A tyrosine in a loop of the bacterial acetolactate synthase small subunit sits at the center of this binding site, surrounded by side chains from both chains of an antibody Fv.

The target sequence: MYDTIIELRVRNHPGVMSHITGLFSRRAFNLEGIICGPVGDGTQSRMILLVNKNHRLDQMIKQLEKLYDVLAVSIREDTDRVHYPWVYGQG

The starting antibody: VH: QVQLVQSGAEVKKPGASVKVSCKAFGYTFTYQRIHWVRQAPGQGLEWVGWIFPDAGNTNYAQKFQGRVTMTRDTSISTAYMELSRLRSDDTAVYYCARDDERLKALDIWGQGTMVTVSS VL: DIQMTQSPSSVSASVGDRVTIACRASESIGDDLNWYQQRPGKAPQLLIYAASSLHSGVPSRFSGSGSGTDFTLTINSLQPEDFATYYCQQDYLIPTTFGGGTKLEIK

In silico complex, binder last:
């Protein structure tokens, strides 16, 4: 279950996913799902983080923006479960 | 040849604004971030921020939040940095530099623009 | 913010000497460490990226080593064109930060 999507544009670099997931782990903020893939000419990736909104979200966004490899952060609350069927089990 | 060419030196009074340009040659401007780094006379290097020319999104050092604006014009491969409410301690050489996304380093630097703020 | 401490702040050496410059990060940065050379009146130039990788065109007398918090730049067989100021930079967190610089003077 998730009610919020955090969209990231990141450098396509070996350590970037570890840095991002480490931030969530250190702050006890649960990730309900992660989708990542290269975009454009492949020097960047788009990451989709599926979360449930809580009081720590704003600070989490600020922490993500501090990572050198994070280029952009945006939030969506108009989630569509059909786009991520593995989360809701439709086969 | 890959290079960054900056606008010329500026002399400004306290409270004014300055806008420095940085024109890119020899590579695809939109693919690489442009950083701005300044160096006060006799001092070290201080990061001001970056702009990603493709989307135009930016990240500024906290010290400059509210006073700096970075923009670009992709049609002429040019990045800009504007610093407002100038004070004497903004006197520095301002460099633009390309962040080569593959290397993860500032591999090409402009020649620098001296900005002098004095009454 | 991650503080980068360089030592020494200056050094005098002769042509042919070996010079070692140290850079220490206030917290672990992996190998997200770059070195730059700045000649008087000129813009910085990239020497080394990812702690130990030589940038294209940089002479092999330059080498970088280290990971985590402790890094070194070594110049073997110093040449007259090597007198300059050298800066390290971490690019793990924003703001990216530079060391205070090491000025190399040739006797």
């Amino acid at each position: 279950m998730y009610d919020t999507i955090i969209e990231l544009r990141v450098r396509n670099h070996p350590g970037v996913m570890s840095h991002i997931t480490g931030l969530f782990s250190r702050r006890a903020f649960n990730l309900e799902g992660i989708i990542c893939g290269p975009v454009g000419d492949g020097t960047q990736s788009r990451m989709i983080l599926l979360v449930n909104k809580n009081h720590r979200l704003d600070q989490m966004i600020k922490q993500l923006e501090k990572l050198y490899d994070v280029l952009a952060v945006s939030i969506r609350e108009d989630t569509d479960r059909v786009h991520y069927p593995w989360v809701y089990g439709q086969g | 040849q890959v290079q960054l060419v900056q606008s010329g030196a500026e002399v400004k009074k306290p409270g004014a604004s300055v806008k420095v340009s940085c024109k890119a040659f020899g590579y695809t401007f939109t693919y690489q971030r442009i950083h701005w780094v300044r160096q006060a006379p006799g001092q070290g290097l201080e990061w001001v921020g970056w702009i990603f020319p493709d989307a135009g999104n930016t990240n500024y050092a906290q010290k400059f939040q509210g006073r700096v604006t970075m923009t670009r014009d992709t049609s002429i491969s040019t990045a800009y940095m504007e610093l407002s409410r100038l004070r004497s301690d903004d006197t520095a050489v301002y460099y633009c530099a390309r962040d080569d996304e593959r290397l993860k380093a500032l591999d090409i630097w402009g020649q620098g623009t001296m900005v002098t703020v004095s009454s | 913010d991650i503080q980068m401490t360089q030592s020494p702040s200056s050094v005098s050496a002769s042509v042919g000497d070996r010079v070692t410059i140290a850079c220490r990060a206030s917290e672990s940065i992996g190998d997200d460490l770059n070195w730059y050379q700045q000649r008087p009146g000129k813009a910085p130039q990239l020497l080394i990226y990812a702690a130990s990788s030589l940038h294209s065109g940089v002479p092999s007398r330059f080498s970088g080593s280290g990971s985590g918090t402790d890094f070194t730049l070594t110049i073997n067989s110093l040449q007259p064109e090597d007198f300059a100021t050298y800066y390290c930079q971490q690019d793990y967190l924003i703001p990216t930060t530079f060391g205070g610089g090491t000025k190399l003077e040739i006797k």

That tyrosine is Y68, with R11 and L71 on nearby strands. Target residues carry no prefix, while antibody residues take H: for heavy or L: for light and are numbered sequentially along each chain. All structures here are computed, so every effect on binding is a prediction rather than a measurement. Each design makes one change to the best design so far and is compared with it.

Problem: Does L:I94W, in CDR-L3, make the antibody stick better to the target?

Solution: No, predicted binding gets worse. The isoleucine rests against K66 and Y68, and its backbone hydrogen-bonds to that of K66. With tryptophan, the complex cannot be modeled reliably. The large ring may crowd this loop, and the starting design stays.

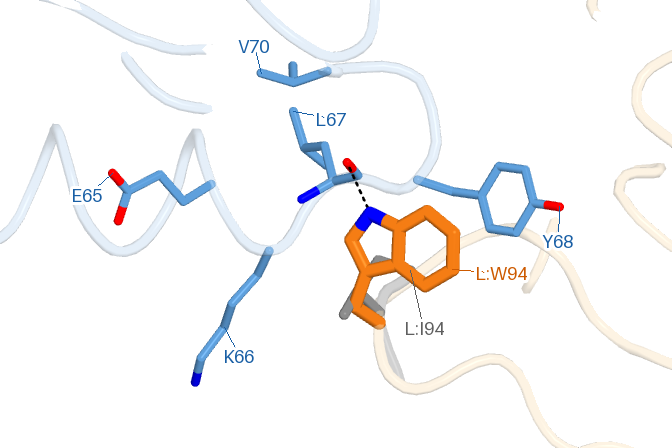
L:I94W near E65, K66, L67, Y68 and V70, with the old side chain gray, the new one orange and target residues blue. Here and below, any dashes link polar atoms that lie close in one sampled model; the text goes by what most predictions agree on, which may be fewer bonds.

Problem: The design with H:D100N, in CDR-H3, binds about as well as the best design so far. True or false?

Solution: False; it is predicted to bind better. Both side chains only graze R11, and H:K104 loses its contact with target H13, so the contacts do not explain the gain. Removing a charge between the acidic H:D99 and H:E101 may ease repulsion within the loop. The change is carried forward.

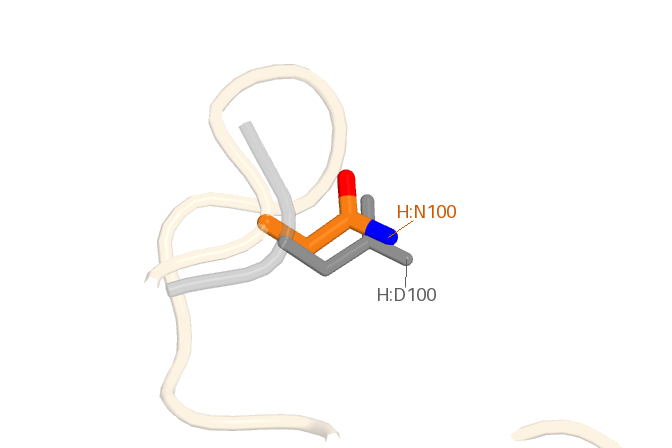
H:D100N, with no target residue close enough to be drawn.

Problem: What would you expect L:I94N to do to the strength of binding, if anything?

Solution: Probably strengthen it, according to the prediction. Asparagine keeps the backbone bond to K66 and the packing against K66 and Y68, and adds a hydrogen bond to the backbone of E65. Elsewhere, H:F52 gains contact with R9. An amide can pair with exposed backbone as isoleucine cannot, which plausibly explains the gain. This change is kept.

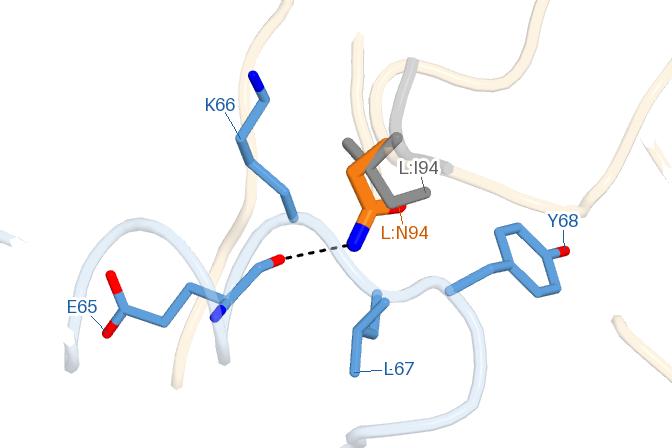
L:I94N beside target E65, K66, L67 and Y68.

Problem: H:Y31S, in CDR-H1, would impair recognition of the target. True?

Solution: True, modeled recognition suffers badly. The tyrosine hydrogen-bonds to Q44 through its backbone, and the serine design finds no convincing placement. Serine could in principle make the same bond, so the ring itself probably matters, perhaps by supporting the loop.

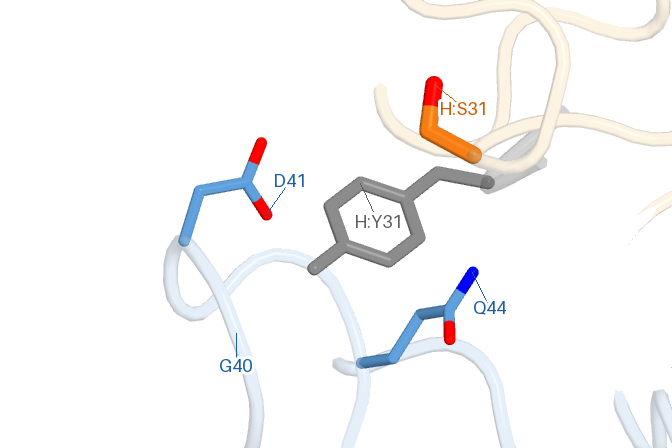
H:Y31S laid onto the earlier design's pose, near target G40, D41 and Q44.

Problem: Is binding impaired by L:N94D?

Solution: Yes, the predicted loss is large, and the bound arrangement becomes uncertain. Aspartate has nearly the shape of asparagine but cannot donate a side-chain hydrogen bond to the backbone of E65. It also brings a negative charge toward backbone oxygens, a likely further cost. Asparagine stays.

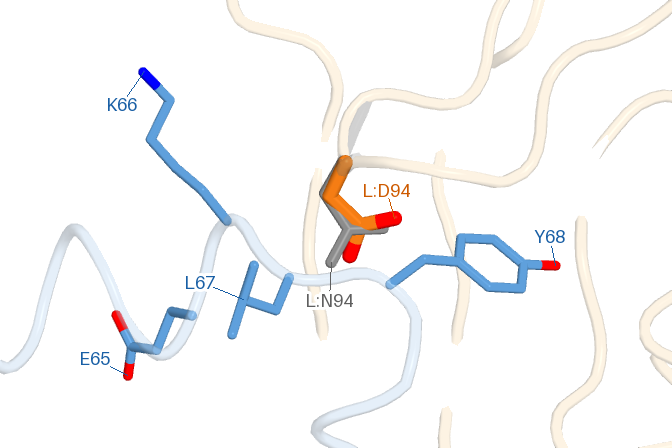
L:N94D laid onto the earlier design's pose, beside target E65, K66, L67 and Y68.

Problem: In your view, does H:N59I, in CDR-H2, give a better grip on the target?

Solution: No, computed binding stays roughly where it was. Asparagine only brushes E65, and isoleucine does the same. There seems to be little here for a hydrophobic side chain to cover, and the change is not kept.

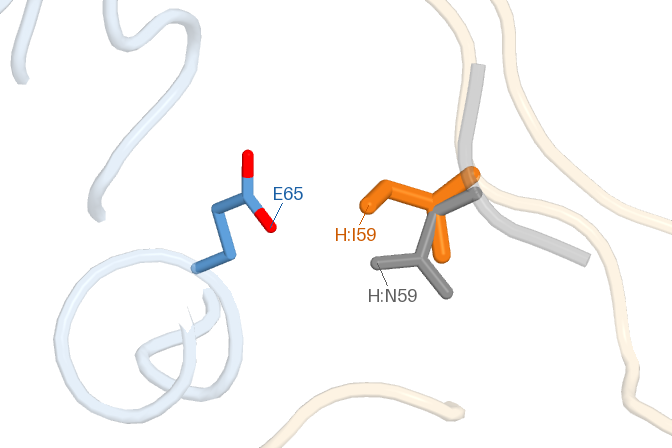
H:N59I near target E65.

Problem: The design with L:T96I, in CDR-L3, and the best design so far bind about equally. True or false?

Solution: True, they are predicted to be about equal. Both branched side chains lie against Y68, suggesting that the threonine hydroxyl is dispensable. The salt bridge from H:E101 to R11 disappears without an evident net cost. Threonine stays.

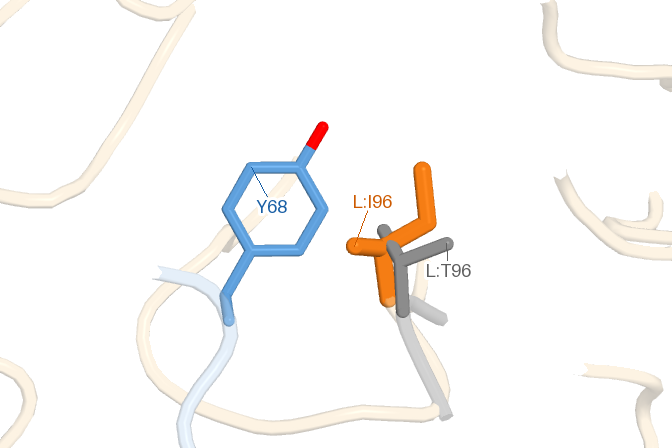
L:T96I against target Y68.

Problem: What, if anything, should H:N59V do to binding strength?

Solution: Probably nothing, as the modeled result is about the same. The faint contact with E65 gives way to no consistent contact at all, which fits a position on the rim of the interface. Asparagine is retained.

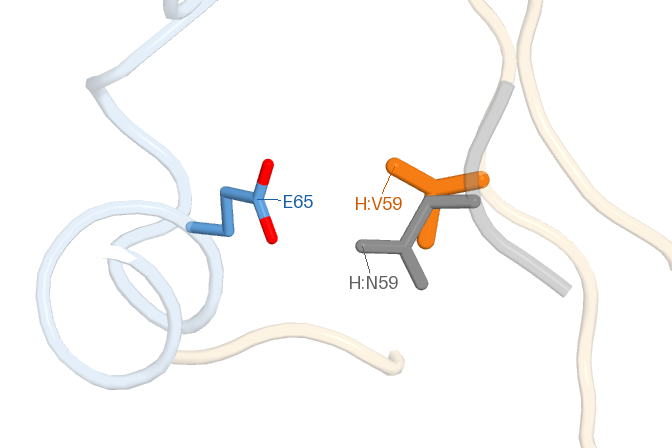
H:N59V near target E65.

Problem: H:F52R, in CDR-H2, would harm recognition. Is that so?

Solution: Yes, predicted recognition is far worse. Phenylalanine lies across R9, Q44 and L71, whereas the arginine design has no dependable docked structure. Trading a flat, nonpolar ring for a flexible positive charge beside R9 probably costs packing and adds repulsion. The ring stays.

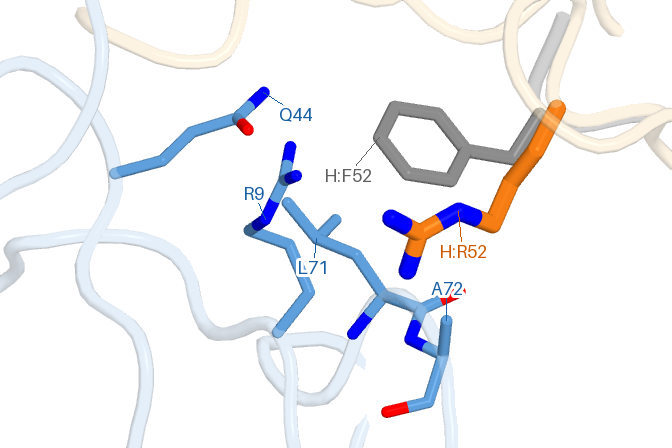
H:F52R laid onto the earlier design's pose, near target R9, Q44, L71 and A72.

Problem: Does L:D91V, in CDR-L3, impair binding?

Solution: Not at all; predicted binding is enhanced. Both residues press against Y68, so the difference probably lies in the chemistry of that contact. Shielding a carboxylate from water is costly, while valine offers the aromatic ring a nonpolar neighbor. The change joins H:D100N + L:I94N in the best design so far.

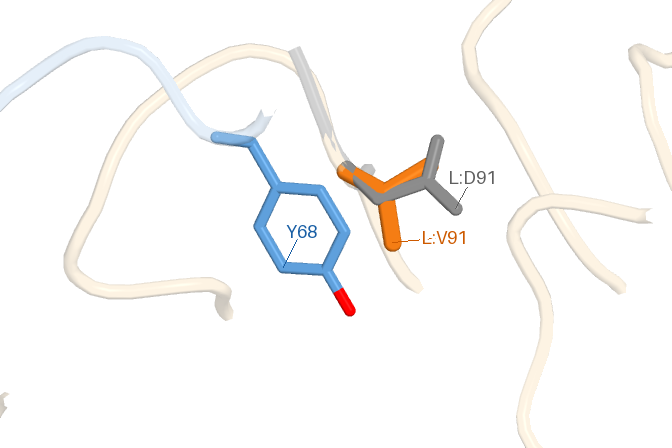
L:D91V against target Y68.

Problem: Would you say that H:N57G, in CDR-H2, makes the antibody stick better?

Solution: No, it makes modeled binding worse. Asparagine hydrogen-bonds to the backbone of L71 and touches A72. Glycine, with no side chain, holds on to neither. H:N59 picks up a bond to the backbone of E65, apparently too little to compensate, and the change is dropped.

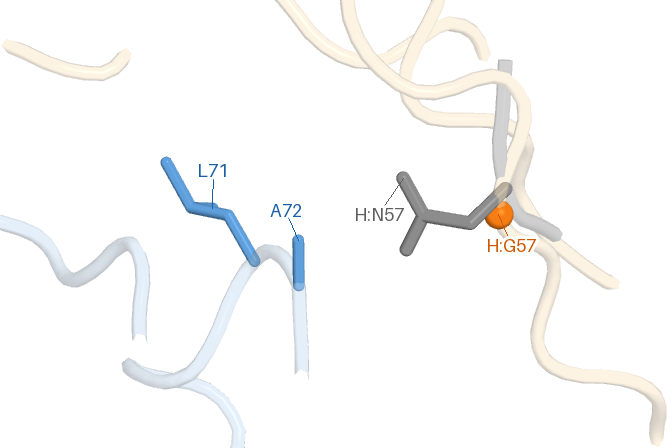
H:N57G beside target L71 and A72.

Problem: L:N94H leaves binding about equal to that of the best design so far. True or false?

Solution: False; this design is predicted to bind far worse. Histidine preserves the backbone bond to K66 and the contacts with K66 and Y68. It loses the hydrogen bonds that asparagine by now makes to the backbones of E65 and L67. Polarity alone seems insufficient, presumably because the ring cannot place a donor where the amide does. Asparagine stays.

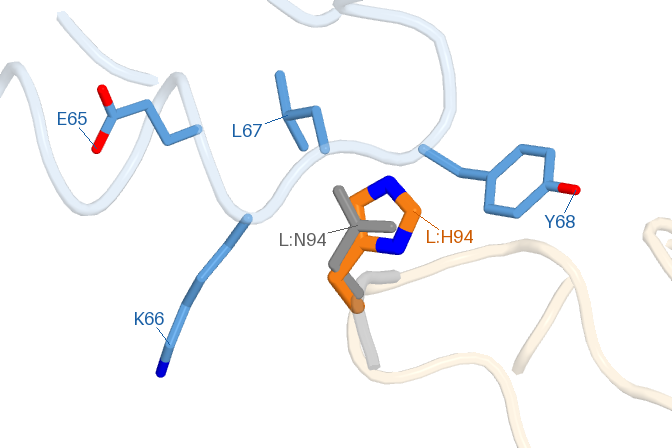
L:N94H beside target E65, K66, L67 and Y68.

Problem: How would you expect H:K104Q, in CDR-H3, to affect binding strength?

Solution: It is expected to weaken it. Lysine forms a salt bridge with D69, although it also sits near the positive R11. Glutamine still lies against R11 and Y68 and even hydrogen-bonds to R11, but the salt bridge is gone. That charge pair appears to be worth more than the new bond and the relief from repulsion, so lysine remains.

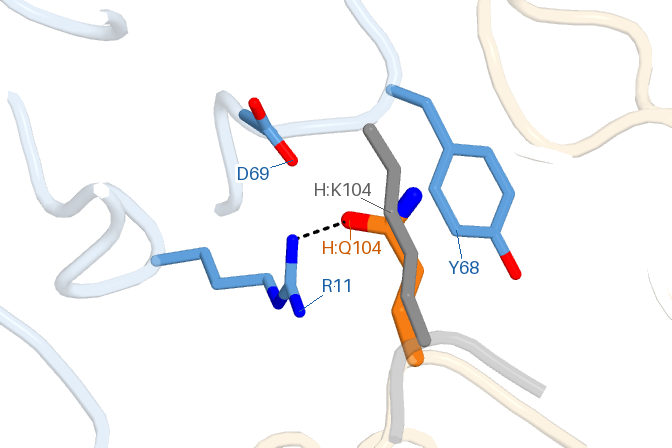
H:K104Q among target R11, Y68 and D69.

Problem: H:D54T, in CDR-H2, would impair recognition of the target. True?

Solution: Not true; computed recognition holds steady. Aspartate makes a salt bridge with R9, which threonine hardly reaches, and H:R33 now sits close to the like-charged R11. The lost bridge may be worth little, as is common where water competes for both charges. The change is not adopted.

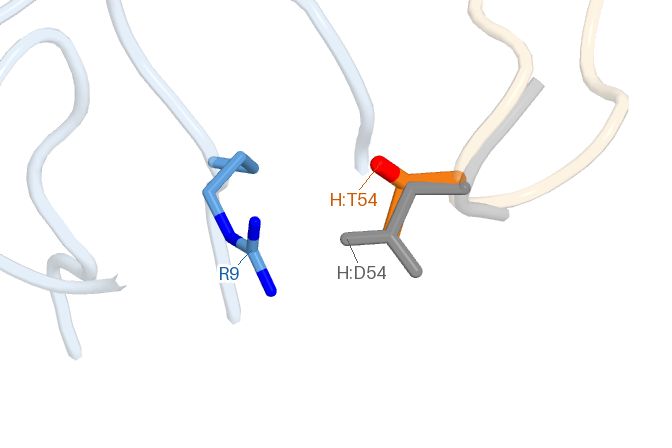
H:D54T near target R9.

Problem: Is binding impaired by H:R33Y, in CDR-H1?

Solution: Yes, severely, in the prediction. Arginine hydrogen-bonds to the backbone of Y68 and stretches along Y68 and L71. Tyrosine keeps only the L71 contact, and the antibody shifts on the target. H:Y31 loses its backbone bond to Q44, and H:F52 leaves R9 and L71. The arginine, which is retained, seems to help position its neighbors.

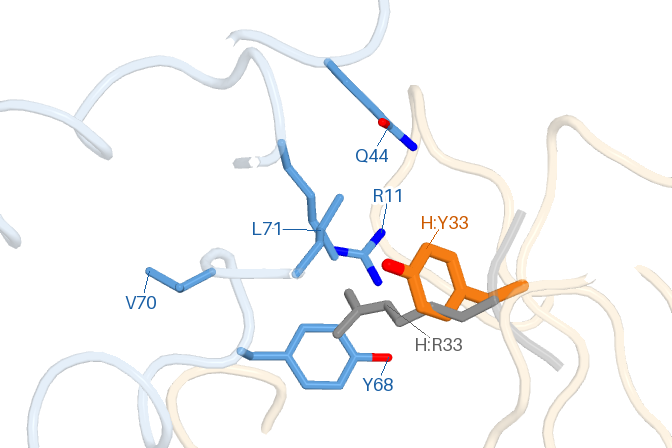
H:R33Y with target R11, Q44, Y68, V70 and L71.

Problem: Does H:R33W help the antibody hold the target more tightly?

Solution: No, predicted binding is much worse. Tryptophan leans on Q44 and L71 but gives up both the bond and the packing with Y68. Elsewhere, H:D99 gains a salt bridge with R11, H:K104 touches target H13, and L:D32 hydrogen-bonds to target H19. Against that, H:Y31 loses its bond to Q44, H:F52 leaves R9, and H:N57 leaves A72. Neither aromatic replacement seems able to make up for arginine's hold on Y68, so arginine stays.

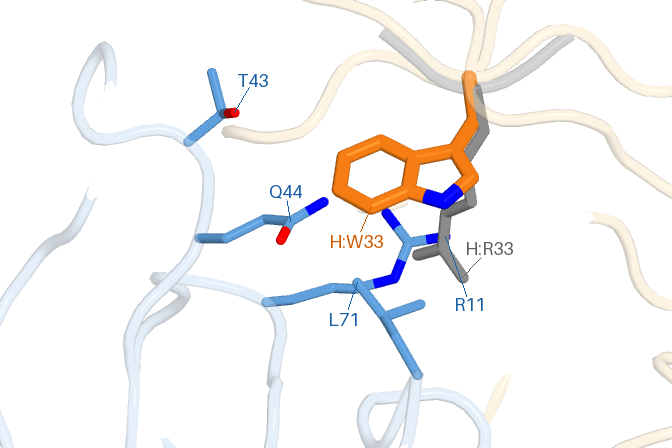
H:R33W with the old antibody laid onto the new pose, near target R11, T43, Q44 and L71.

Problem: The design with L:L93P, in CDR-L3, binds about as well as the best design so far. True or false?

Solution: False; it is modeled to bind worse. Leucine rests on target L67, while proline only skims K66 and Y68. Next door, L:Y92 loses its backbone-to-backbone bond with Y68, and H:R33 ends up near the positive R11. Proline's rigid ring may bend the loop out of alignment. Leucine is kept.

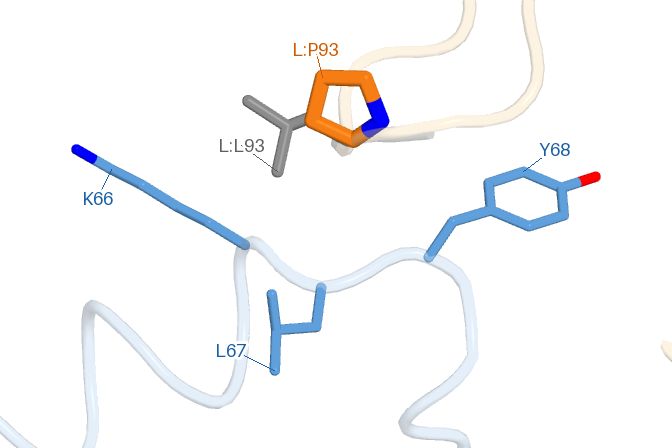
L:L93P beside target K66, L67 and Y68.

Problem: What effect, if any, would you expect from L:T96A?

Solution: Probably none, since predicted binding is about the same. Alanine still reaches Y68, as threonine does, and H:N59 gains a hydrogen bond to the backbone of E65. The position appears to tolerate both a smaller and a somewhat larger side chain. Threonine stays.

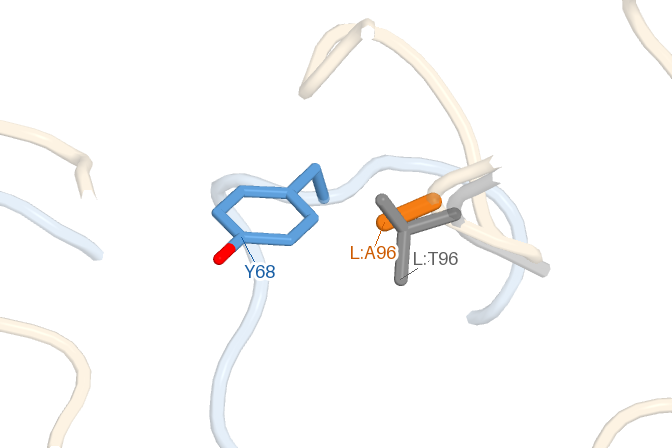
L:T96A against target Y68.

The best design overall is H:D100N + L:D91V + L:I94N. It is predicted to bind far better than the start, with moderate confidence in the modeled interface.

Its sequence: VH: QVQLVQSGAEVKKPGASVKVSCKAFGYTFTYQRIHWVRQAPGQGLEWVGWIFPDAGNTNYAQKFQGRVTMTRDTSISTAYMELSRLRSDDTAVYYCARDNERLKALDIWGQGTMVTVSS VL: DIQMTQSPSSVSASVGDRVTIACRASESIGDDLNWYQQRPGKAPQLLIYAASSLHSGVPSRFSGSGSGTDFTLTINSLQPEDFATYYCQQVYLNPTTFGGGTKLEIK

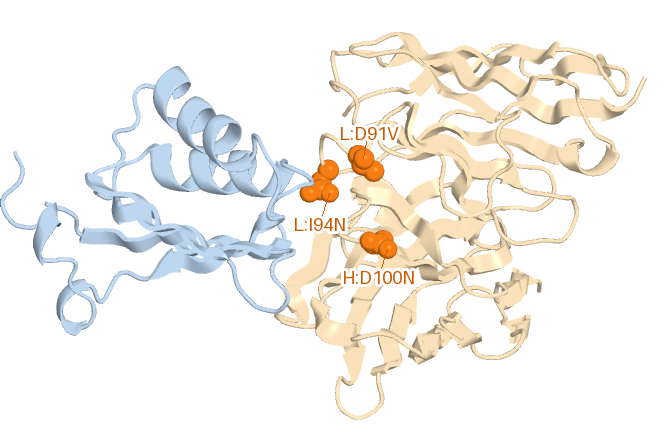
The whole final complex, with the target pale blue, the antibody pale orange and the side chains that differ from the start shown as orange spheres.

So what does this target want from a binder? The predictions favor surrounding Y68 while hydrogen-bonding to the target backbone between E65 and L71. That means arginine at H:33 for the backbone of Y68, asparagine at L:94 for E65 and L67, and asparagine at H:57 for L71. Beside the tyrosine ring, they prefer nonpolar valine to aspartate at L:91.

Around that core, they favor phenylalanine at H:52, tyrosine at H:31, leucine at L:93 and a lysine at H:104 to pair with D69. Neutral asparagine is preferred to aspartate at H:100, for reasons the contacts leave open. H:54, H:59 and L:96 tolerate the replacements tried, with no predicted benefit.

The models argue against tyrosine or tryptophan at H:33, arginine at H:52 next to R9, proline at L:93, and cutting back H:31 or H:57. At L:94, neither the bulk of tryptophan, the similar shape of aspartate nor the polarity of histidine is predicted to stand in for asparagine's amide.